# A minibinder interface on the bS18-alanine N-acetyltransferase

The target was a [ribosomal protein bS18]-alanine N-acetyltransferase from Bacillota, an enzyme that acetylates the amino terminus of bS18. The site combined an exposed strand, a patch of aromatic and aliphatic side chains, and a neighboring surface of mixed charge.

Target sequence: MNRTHLEEVLALERLCFSNPWSYEAYRFELEDNQLAQYLVVLDAGRVVGYGGMWLIVDEAHITNIAIHPQYRRRGLGELLLRCLMARAYARGARRMTLEVRRSNHIAQRLYEKLGFKFVGYRKGYYSDNGEDALIMWKDNLQPAGAGHGQD

Starting minibinder, 89 residues: LIRDLTRNPFAGRVLTIAEQFELFVAVADLLLRQERAGIGQARPTQLFVRIFERFLERNGLEGDRRARRILREVRPAARRLRRAEAARR

Structure prediction before any mutation:
């Protein structure tokens, strides 16, 4: 990975989150943290989305998913999450979990469409405004596309 | 276009529980060093606590001495960082 992609990820992180991760946190995630898997979405060579997860036991724990605001509602969030699910499955995961803001109904509907189910919440999870997080799990992770190529 | 951003040499294989534990140790050390240096961040530290606690639960390691020591240090660090970020608003 070249520094340009990491710089673009950091710029997108600042755009999407009120408490973005630092350069050093992401550098560690990408280069040293062997639990981590990260993917980027490119449009004409520019980073327009990214997502990551930690793989522990048979579980994938989503750390971040972000799509550039100008690229939302084009199916890129679904595509990215399906790619993360396929990667997690290939690495031995059979379950996946994430947290999502209680107020983020669009993302919640996407996750429900993809088979994630609400199981509880963490009160006051988001430090910027004290908002609760919904905890969602997908318990039967399967390979996407049943072996079809993805181009 | 989707591309893999991760470059570490172990990203493609299934790690043993012991290997995963040592990675959690390394991440905890990094997070605590960052907080001491004044560059710590609440979100990654909070995420570490959540995922590490789940890892311990899944493997029956809640009573492990090293795990308890890590949580005794990182949980308060996460709370301190959260309070510091809230105060800046």
């Amino acid at each position: 990975m070249n520094r340009t992609h990491l710089e673009e990820v950091l710029a997108l992180e600042r755009l999407c989150f009120s408490n973005p991760w630092s350069y050093e946190a992401y550098r560690f995630e990408l280069e040293d943290n062997q639990l981590a898997q990260y993917l980027v979405v490119l449009d004409a060579g520019r980073v327009v989305g990214y997502g990551g997860m930690w793989l522990i036991v048979d579980e994938a724990h989503i750390t971040n998913i972000a799509i550039h605001p100008q690229y939302r509602r084009r199916g890129l969030g679904e595509l990215l999450l399906r790619c993360l699910m396929a990667r997690a499955y290939a690495r031995g995961a059979r379950r996946m979990t994430l947290e999502v803001r209680r107020s983020n109904h669009i993302a919640q509907r996407l996750y429900e469409k993809l088979g994630f189910k609400f199981v509880g919440y963490r009160k006051g999870y988001y430090s910027d405004n004290g908002e609760d997080a919904l905890i969602m799990w997908k318990d039967n992770l399967q390979p996407a596309g049943a072996g079809h190529g993805q181009d | 276009l989707i591309r893999d951003l991760t470059r570490n040499p172990f990203a493609g294989r299934v790690l043993t529980i012991a290997e995963q534990f040592e990675l959690f140790v390394a991440v905890a050390d990094l997070l605590l060093r960052q907080e001491r240096a004044g560059i710590g961040q609440a979100r990654p530290t909070q995420l570490f606590v959540r995922i590490f606690e789940r890892f311990l639960e899944r493997n029956g390691l809640e009573g492990d001495r090293r795990a308890r020591r890590i949580l005794r240090e990182v949980r308060p660090a996460a709370r301190r960082l959260r309070r510091a970020e809230a105060a800046r608003r």

In the starting model, the binder's short N-terminal strand and its flanking residues paired with the target backbone at Y38, V40 and L42. A loop led into the first helix, which lay across target F28, L35, W54 and I56. The second helix ran from target W21 toward the acidic D58 and E59, and the third reached the target loop around Y125.

All structures and effects described here came from calculation, with no experimental measurement behind them. Each step made one substitution in the binder and was compared with the template, meaning the best design up to that point.

## The first helix and the loop before it

Step 1 placed L15H in the loop preceding the first helix, where leucine had rested against target Q34. The substitution was computed to be neutral, and the starting design remained the template. Histidine found no stable partner. Elsewhere, binder N8 gained a hydrogen bond to the backbone of target E31, while binder R58 lost its packing against target V57. The leucine contact probably contributed little.

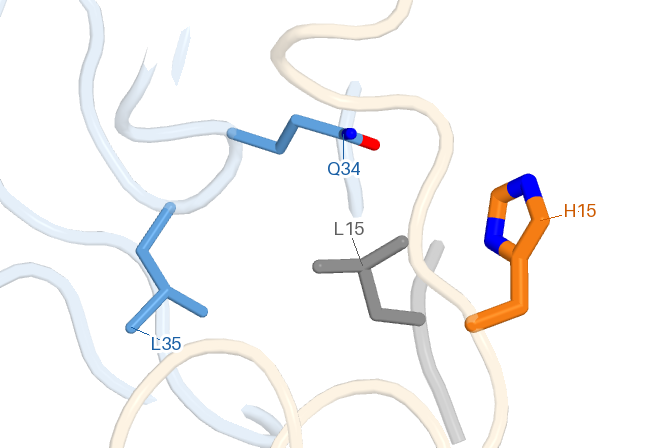
L15H beside target Q34 and L35, with the old side chain in gray, the new one in orange and target residues in blue. Only one of the repeated predictions is pictured each time, with dashes for its possible hydrogen bonds; only those that persist from model to model count as bonds in the text.

Step 2, L30F, changed a first-helix leucine that had touched target F28. This was computed to be strongly favorable, and the variant became the template. Phenylalanine kept that contact and also reached target A25, while binder Q20 added packing against target I56. The larger, flat ring likely covered the nonpolar face of the target helix more fully than leucine could.

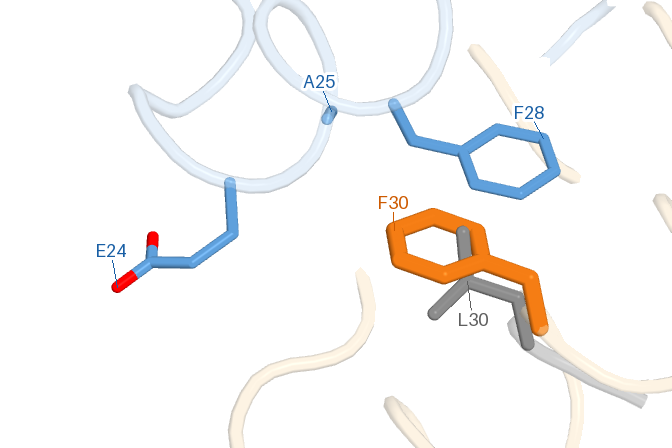
L30F with target E24, A25 and F28.

In step 3, L23A shortened another first-helix leucine, which had lain against target Q34 and L35. The change was computed to be favorable and was carried forward alongside L30F. Alanine touched only target L35, but the preceding loop gained contacts: binder N8 hydrogen-bonded to the backbone of target N33, the backbone of binder A11 bonded to target Q37, and binder L15 settled against target Q34. Removing bulk may have let that loop sit closer.

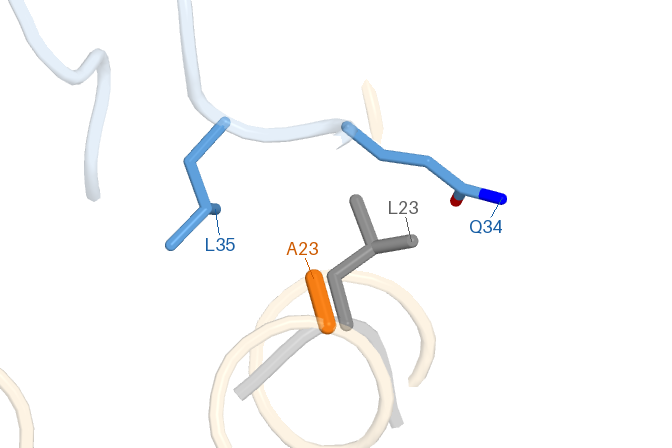
L23A next to target Q34 and L35.

## The N-terminal strand and adjoining loops

Step 4 introduced D4S in the binder strand, where aspartate had contacted target L39 and formed a salt bridge with target R87. The computed effect was negligible, so the template kept aspartate. Serine gave up the packing but hydrogen-bonded to the same arginine, which suggested that an uncharged polar partner could stand in for the ion pair.

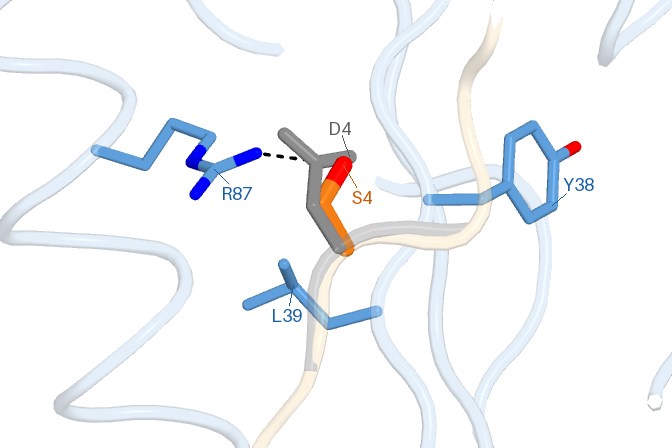
D4S with target Y38, L39 and R87.

The loop valine replaced in step 5, V14R, had leaned on target R91. This substitution was computed to be neutral and was not retained. Arginine lay against both R91 and G92 of the target. Its long aliphatic stem may have done the valine's job while letting the positive tip point away from the target's arginine.

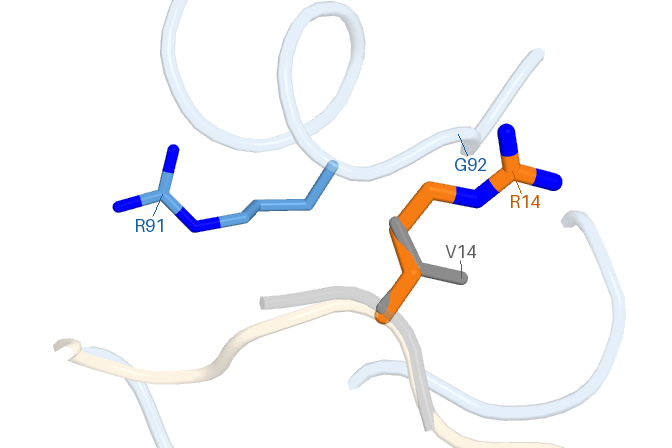
V14R near target R91 and G92.

Step 6, A11P, altered a loop alanine whose backbone had hydrogen-bonded to target Q37 and R91. The variant was computed to be level with the template, which stayed in place. Proline, which lacks an amide hydrogen and restricts the backbone, made no lasting target contact, and the bond from binder N8 to target N33 also disappeared. These loop bonds appeared dispensable, casting doubt on them as the sole explanation for the benefit of L23A.

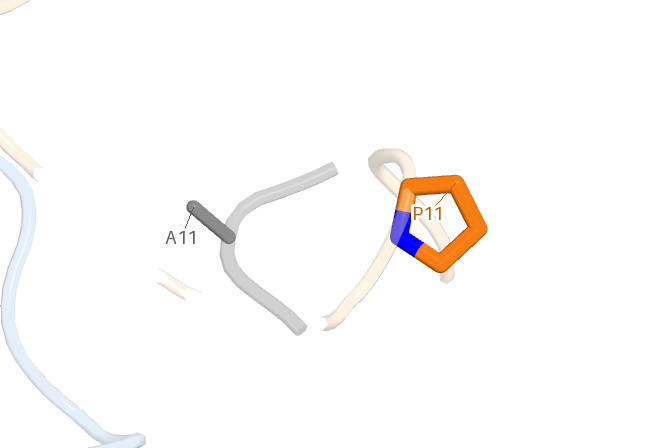
A11P with the old binder laid onto the new pose and no target residue near enough to be drawn.

At the binder's amino terminus, step 7 made L1S, where leucine had shared a backbone hydrogen bond with target L42. No appreciable change was computed, and leucine stayed. Serine formed the same bond, as might be expected of an interaction that did not involve the side chain.

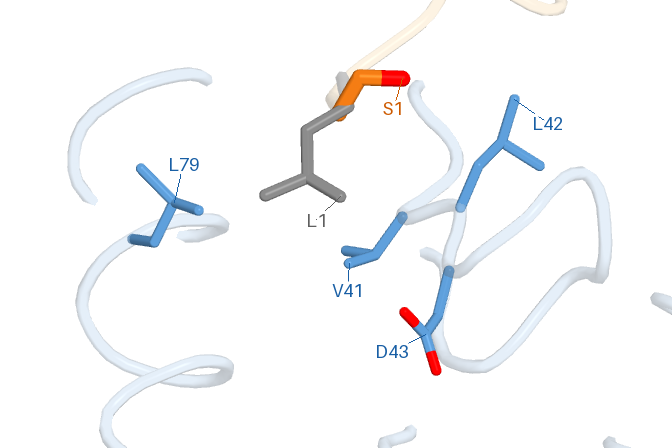
L1S among target V41, L42, D43 and L79.

## The second helix and the strand junction

Step 8 brought P44Q to the start of the second helix, where proline had sat against target W21. It was computed to be neutral and was set aside. Glutamine retained that contact, reached target A25 and hydrogen-bonded to target E29. Binder R43 gained a bond to the backbone of target T63, and binder E85 touched target N19, but binder Q41 lost hydrogen bonds to target P20 and S22. The gains and losses plausibly canceled.

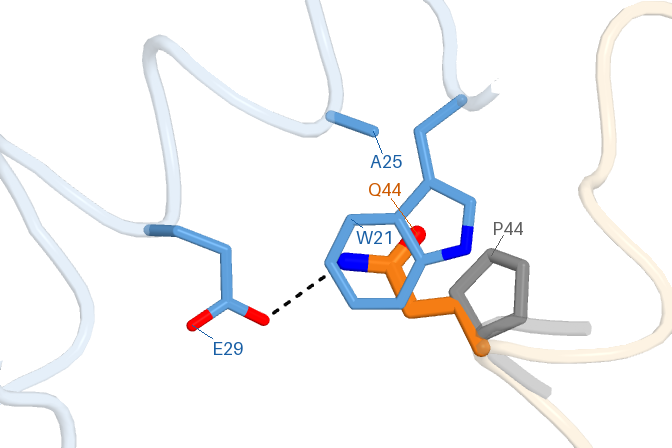
P44Q with target W21, A25 and E29.

Just beyond the binder strand, step 9 applied T6V to a threonine that had hydrogen-bonded to the backbone of target Y38. The computed outcome was essentially unchanged, as was the template. Valine, similar in shape but without a hydroxyl, packed against target L30 instead, and binder N8 lost its bond to target N33. Nonpolar contact may have made up for the missing polar ones.

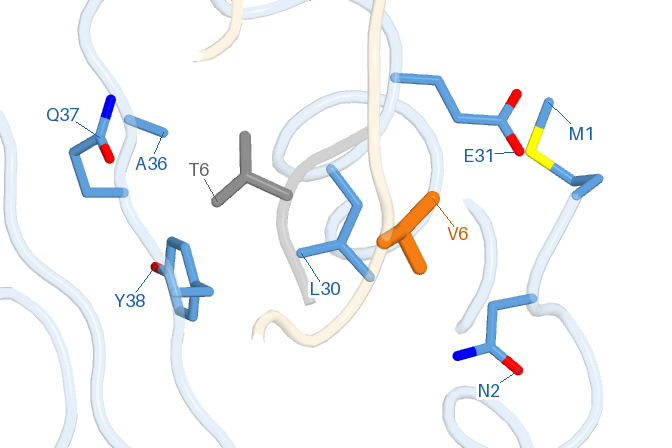
T6V surrounded by target M1, N2, L30, E31, A36, Q37 and Y38.

## The second helix against the charged surface

Step 10, R50Q, replaced an arginine that had formed a salt bridge with target E99 while lying against the like-charged target R122. The exchange was computed to be neutral and was not adopted. Glutamine still touched target R122 and hydrogen-bonded to target E99 and Y125. Binder R43 gained a bond to the backbone of target T63, and binder N8 lost its bond to target N33. Removing the charge probably shed attraction and repulsion together.

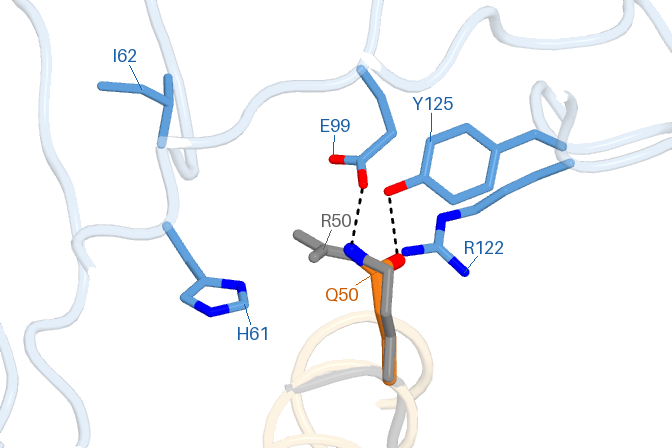
R50Q with target H61, I62, E99, R122 and Y125.

The same arginine, between target E99 and R122, became proline in step 11, R50P. Again the computed difference was negligible, and the template stood. Proline kept only the packing against target R122. That a residue with no polar side chain, and usually a poor fit in helices, did about as well suggested that the salt bridge brought little net benefit.

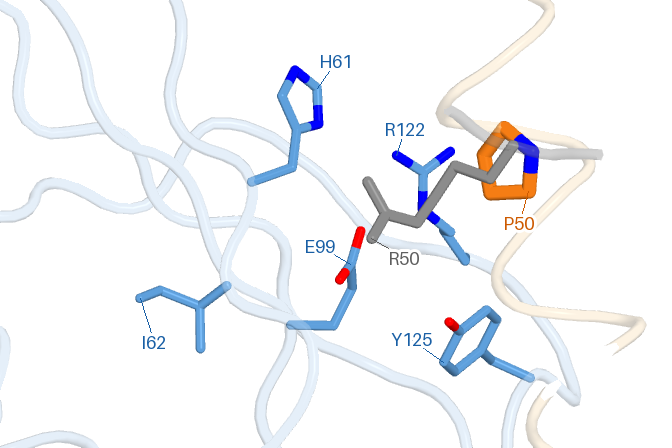
R50P facing target H61, I62, E99, R122 and Y125.

One helical turn along, step 12 made R54E. The arginine had packed against target I56, E59, H61 and W137 and formed a salt bridge with E59, although it also lay near the positive target R95. The substitution was computed to be unfavorable, so arginine was retained. Glutamate touched only target E59 and H61, placing its negative charge beside that of E59. Repulsion and the lost packing against target I56 and W137 probably both contributed, though this variant could not separate them.

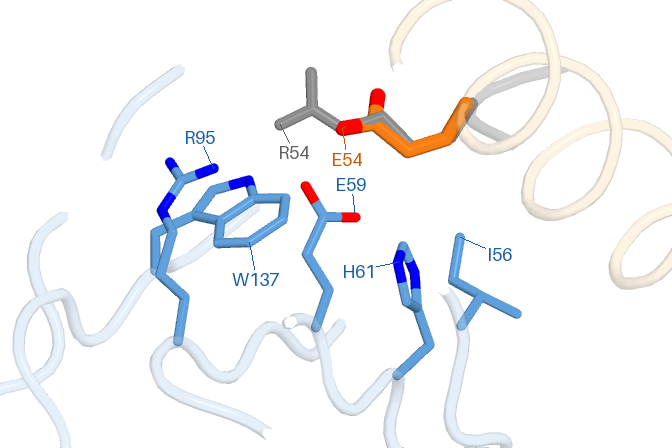
R54E with target I56, E59, H61, R95 and W137.

## The N-terminal segment and the second-helix arginines

In step 13, R3L changed a strand arginine that had bonded backbone to backbone with target V40 and rested on target L42. It was computed to be neutral and was left out of the template. Leucine preserved both interactions, while binder L5 picked up target M1 and binder V27 picked up target N33. Strand pairing seemed to matter more here than the side chain's identity.

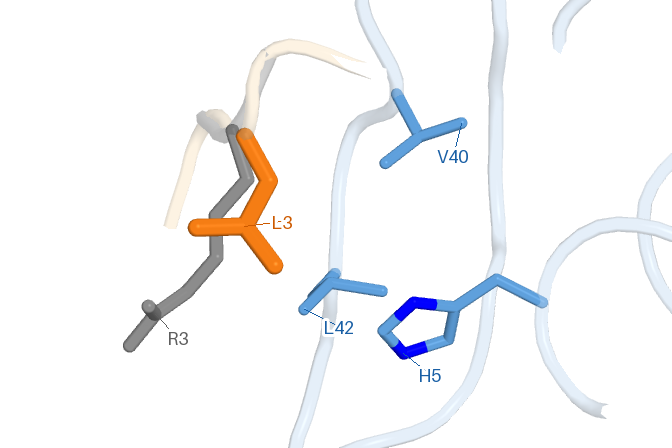
R3L beside target H5, V40 and L42.

Step 14 put A11T at the loop alanine whose main chain had bonded to target Q37 and R91. Neither a gain nor a loss was computed, and alanine remained. Threonine only grazed those residues, a further sign that the hydrogen bonds at this position carried little weight.

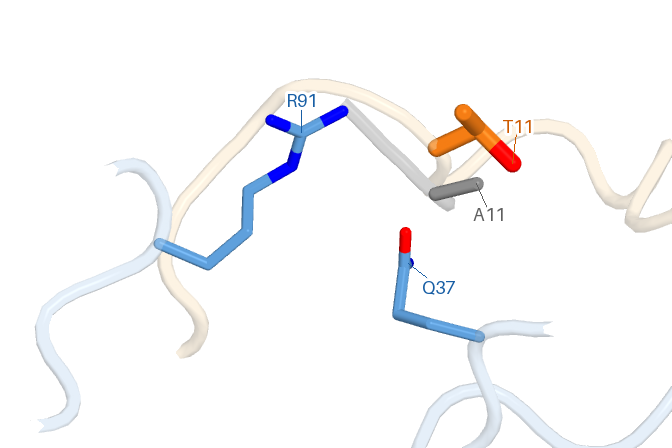
A11T near target Q37 and R91.

With R50N, step 15 shortened the arginine that had paired with target E99 and pressed against target R122. The variant was computed to be on a par with the template and did not replace it. Asparagine touched just target R122. Binder R43 gained a bond to the backbone of target T63, and binder R82 shifted its packing from target S127 to Y125. As with glutamine and proline, relief from repulsion may have balanced the lost salt bridge.

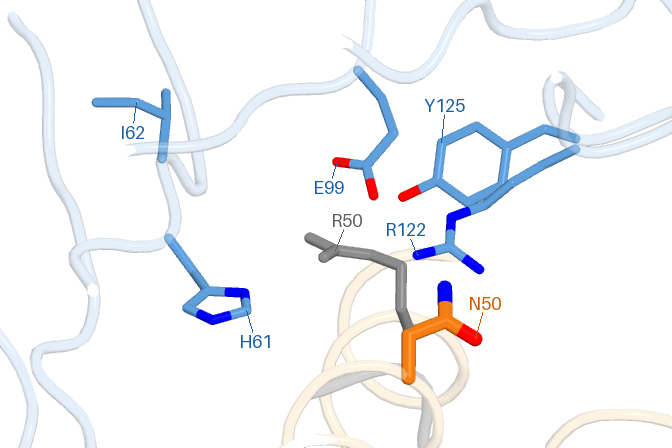
R50N alongside target H61, I62, E99, R122 and Y125.

Step 16, R43F, replaced a second-helix arginine that had formed a salt bridge with target E13, packed against target F17 and W21, and hydrogen-bonded to target N64 and the N19 backbone. The result was computed to be neutral, leaving arginine in the template. Phenylalanine lay against target W21 and Y125. Aromatic packing may have compensated, but the contacts did not readily explain why losing the polar network cost so little.

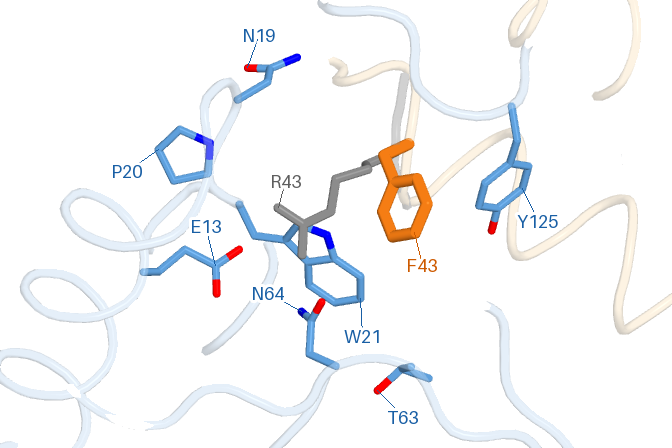
R43F amid target E13, N19, P20, W21, T63, N64 and Y125.

In step 17, R3E reversed the charge of the strand arginine that had paired with the backbone of target V40 and touched target L42. This was computed to make no real difference and was not carried forward. Glutamate held both contacts. With positive, nonpolar and negative residues all faring alike, the position appeared to work mainly through its backbone.

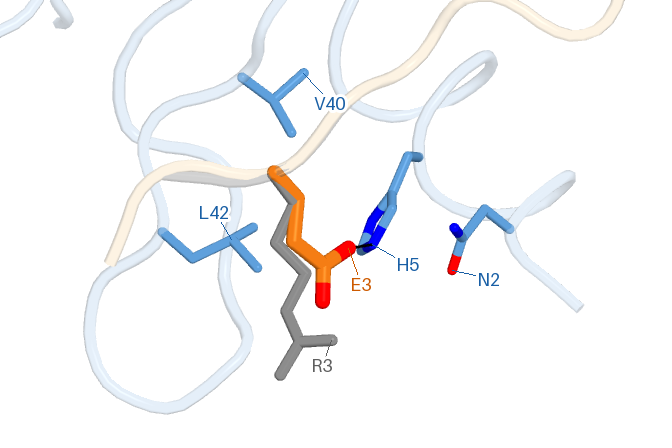
R3E with target N2, H5, V40 and L42.

Step 18 made A11R, lengthening the loop residue that had been linked through its backbone to target Q37 and R91. The substitution was computed to be neutral, and the template was unchanged. Arginine preserved the backbone bonds and added no side-chain contact, so its extra length presumably went unused.

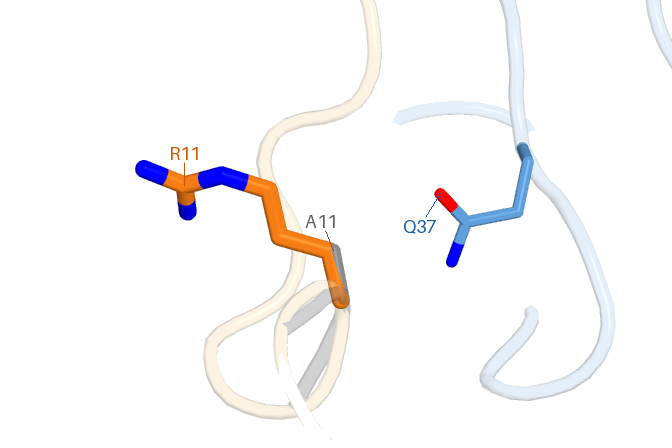
A11R next to target Q37.

## The interface as a whole

The best design overall was L23A+L30F, the template from step 3 onward. It was computed to be far more favorable than the start, and its interface was predicted with confidence.

Final sequence: LIRDLTRNPFAGRVLTIAEQFEAFVAVADFLLRQERAGIGQARPTQLFVRIFERFLERNGLEGDRRARRILREVRPAARRLRRAEAARR

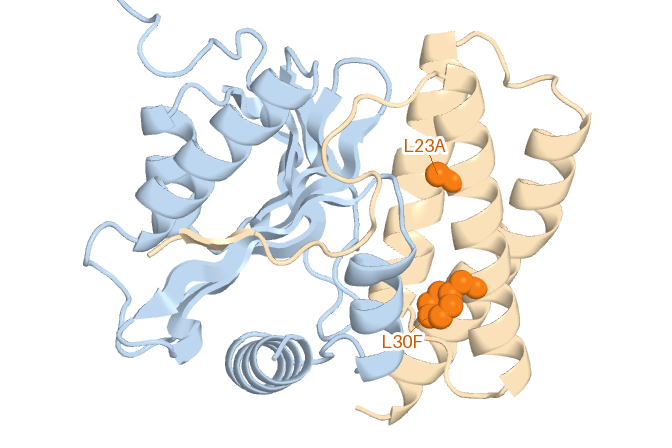
The whole final complex, with the target in pale blue, the binder in pale orange and the side chains changed by L23A+L30F as orange spheres.

The predictions favored a first helix whose nonpolar side chains were sized to the target surface: an aromatic ring at binder position 30, over target A25 and F28, and a small residue at binder position 23, beside target L35. Leucine did less well at both. Binder F24, V27, F48, I51 and F55 covered the hydrophobic patch around target W54 and I56, although they were never varied and their importance was inferred from contacts alone.

On the second helix, the predictions favored keeping arginine at binder position 54, where a long, positive side chain could pair with target E59 and reach target I56 and W137. Other salt bridges appeared replaceable, since those of binder D4, R43 and R50 could each be given up without a clear computed penalty. Binder positions 1, 3, 6, 11, 14, 15 and 44 also tolerated the substitutions tried, and new contacts there brought no computed advantage.

Overall, the models favored a binder that kept its backbone pairing along target Y38 to L42 and its hydrophobic cover of target W54 and I56, carried alanine at position 23, phenylalanine at 30 and arginine at 54, and avoided an acidic side chain facing target E59.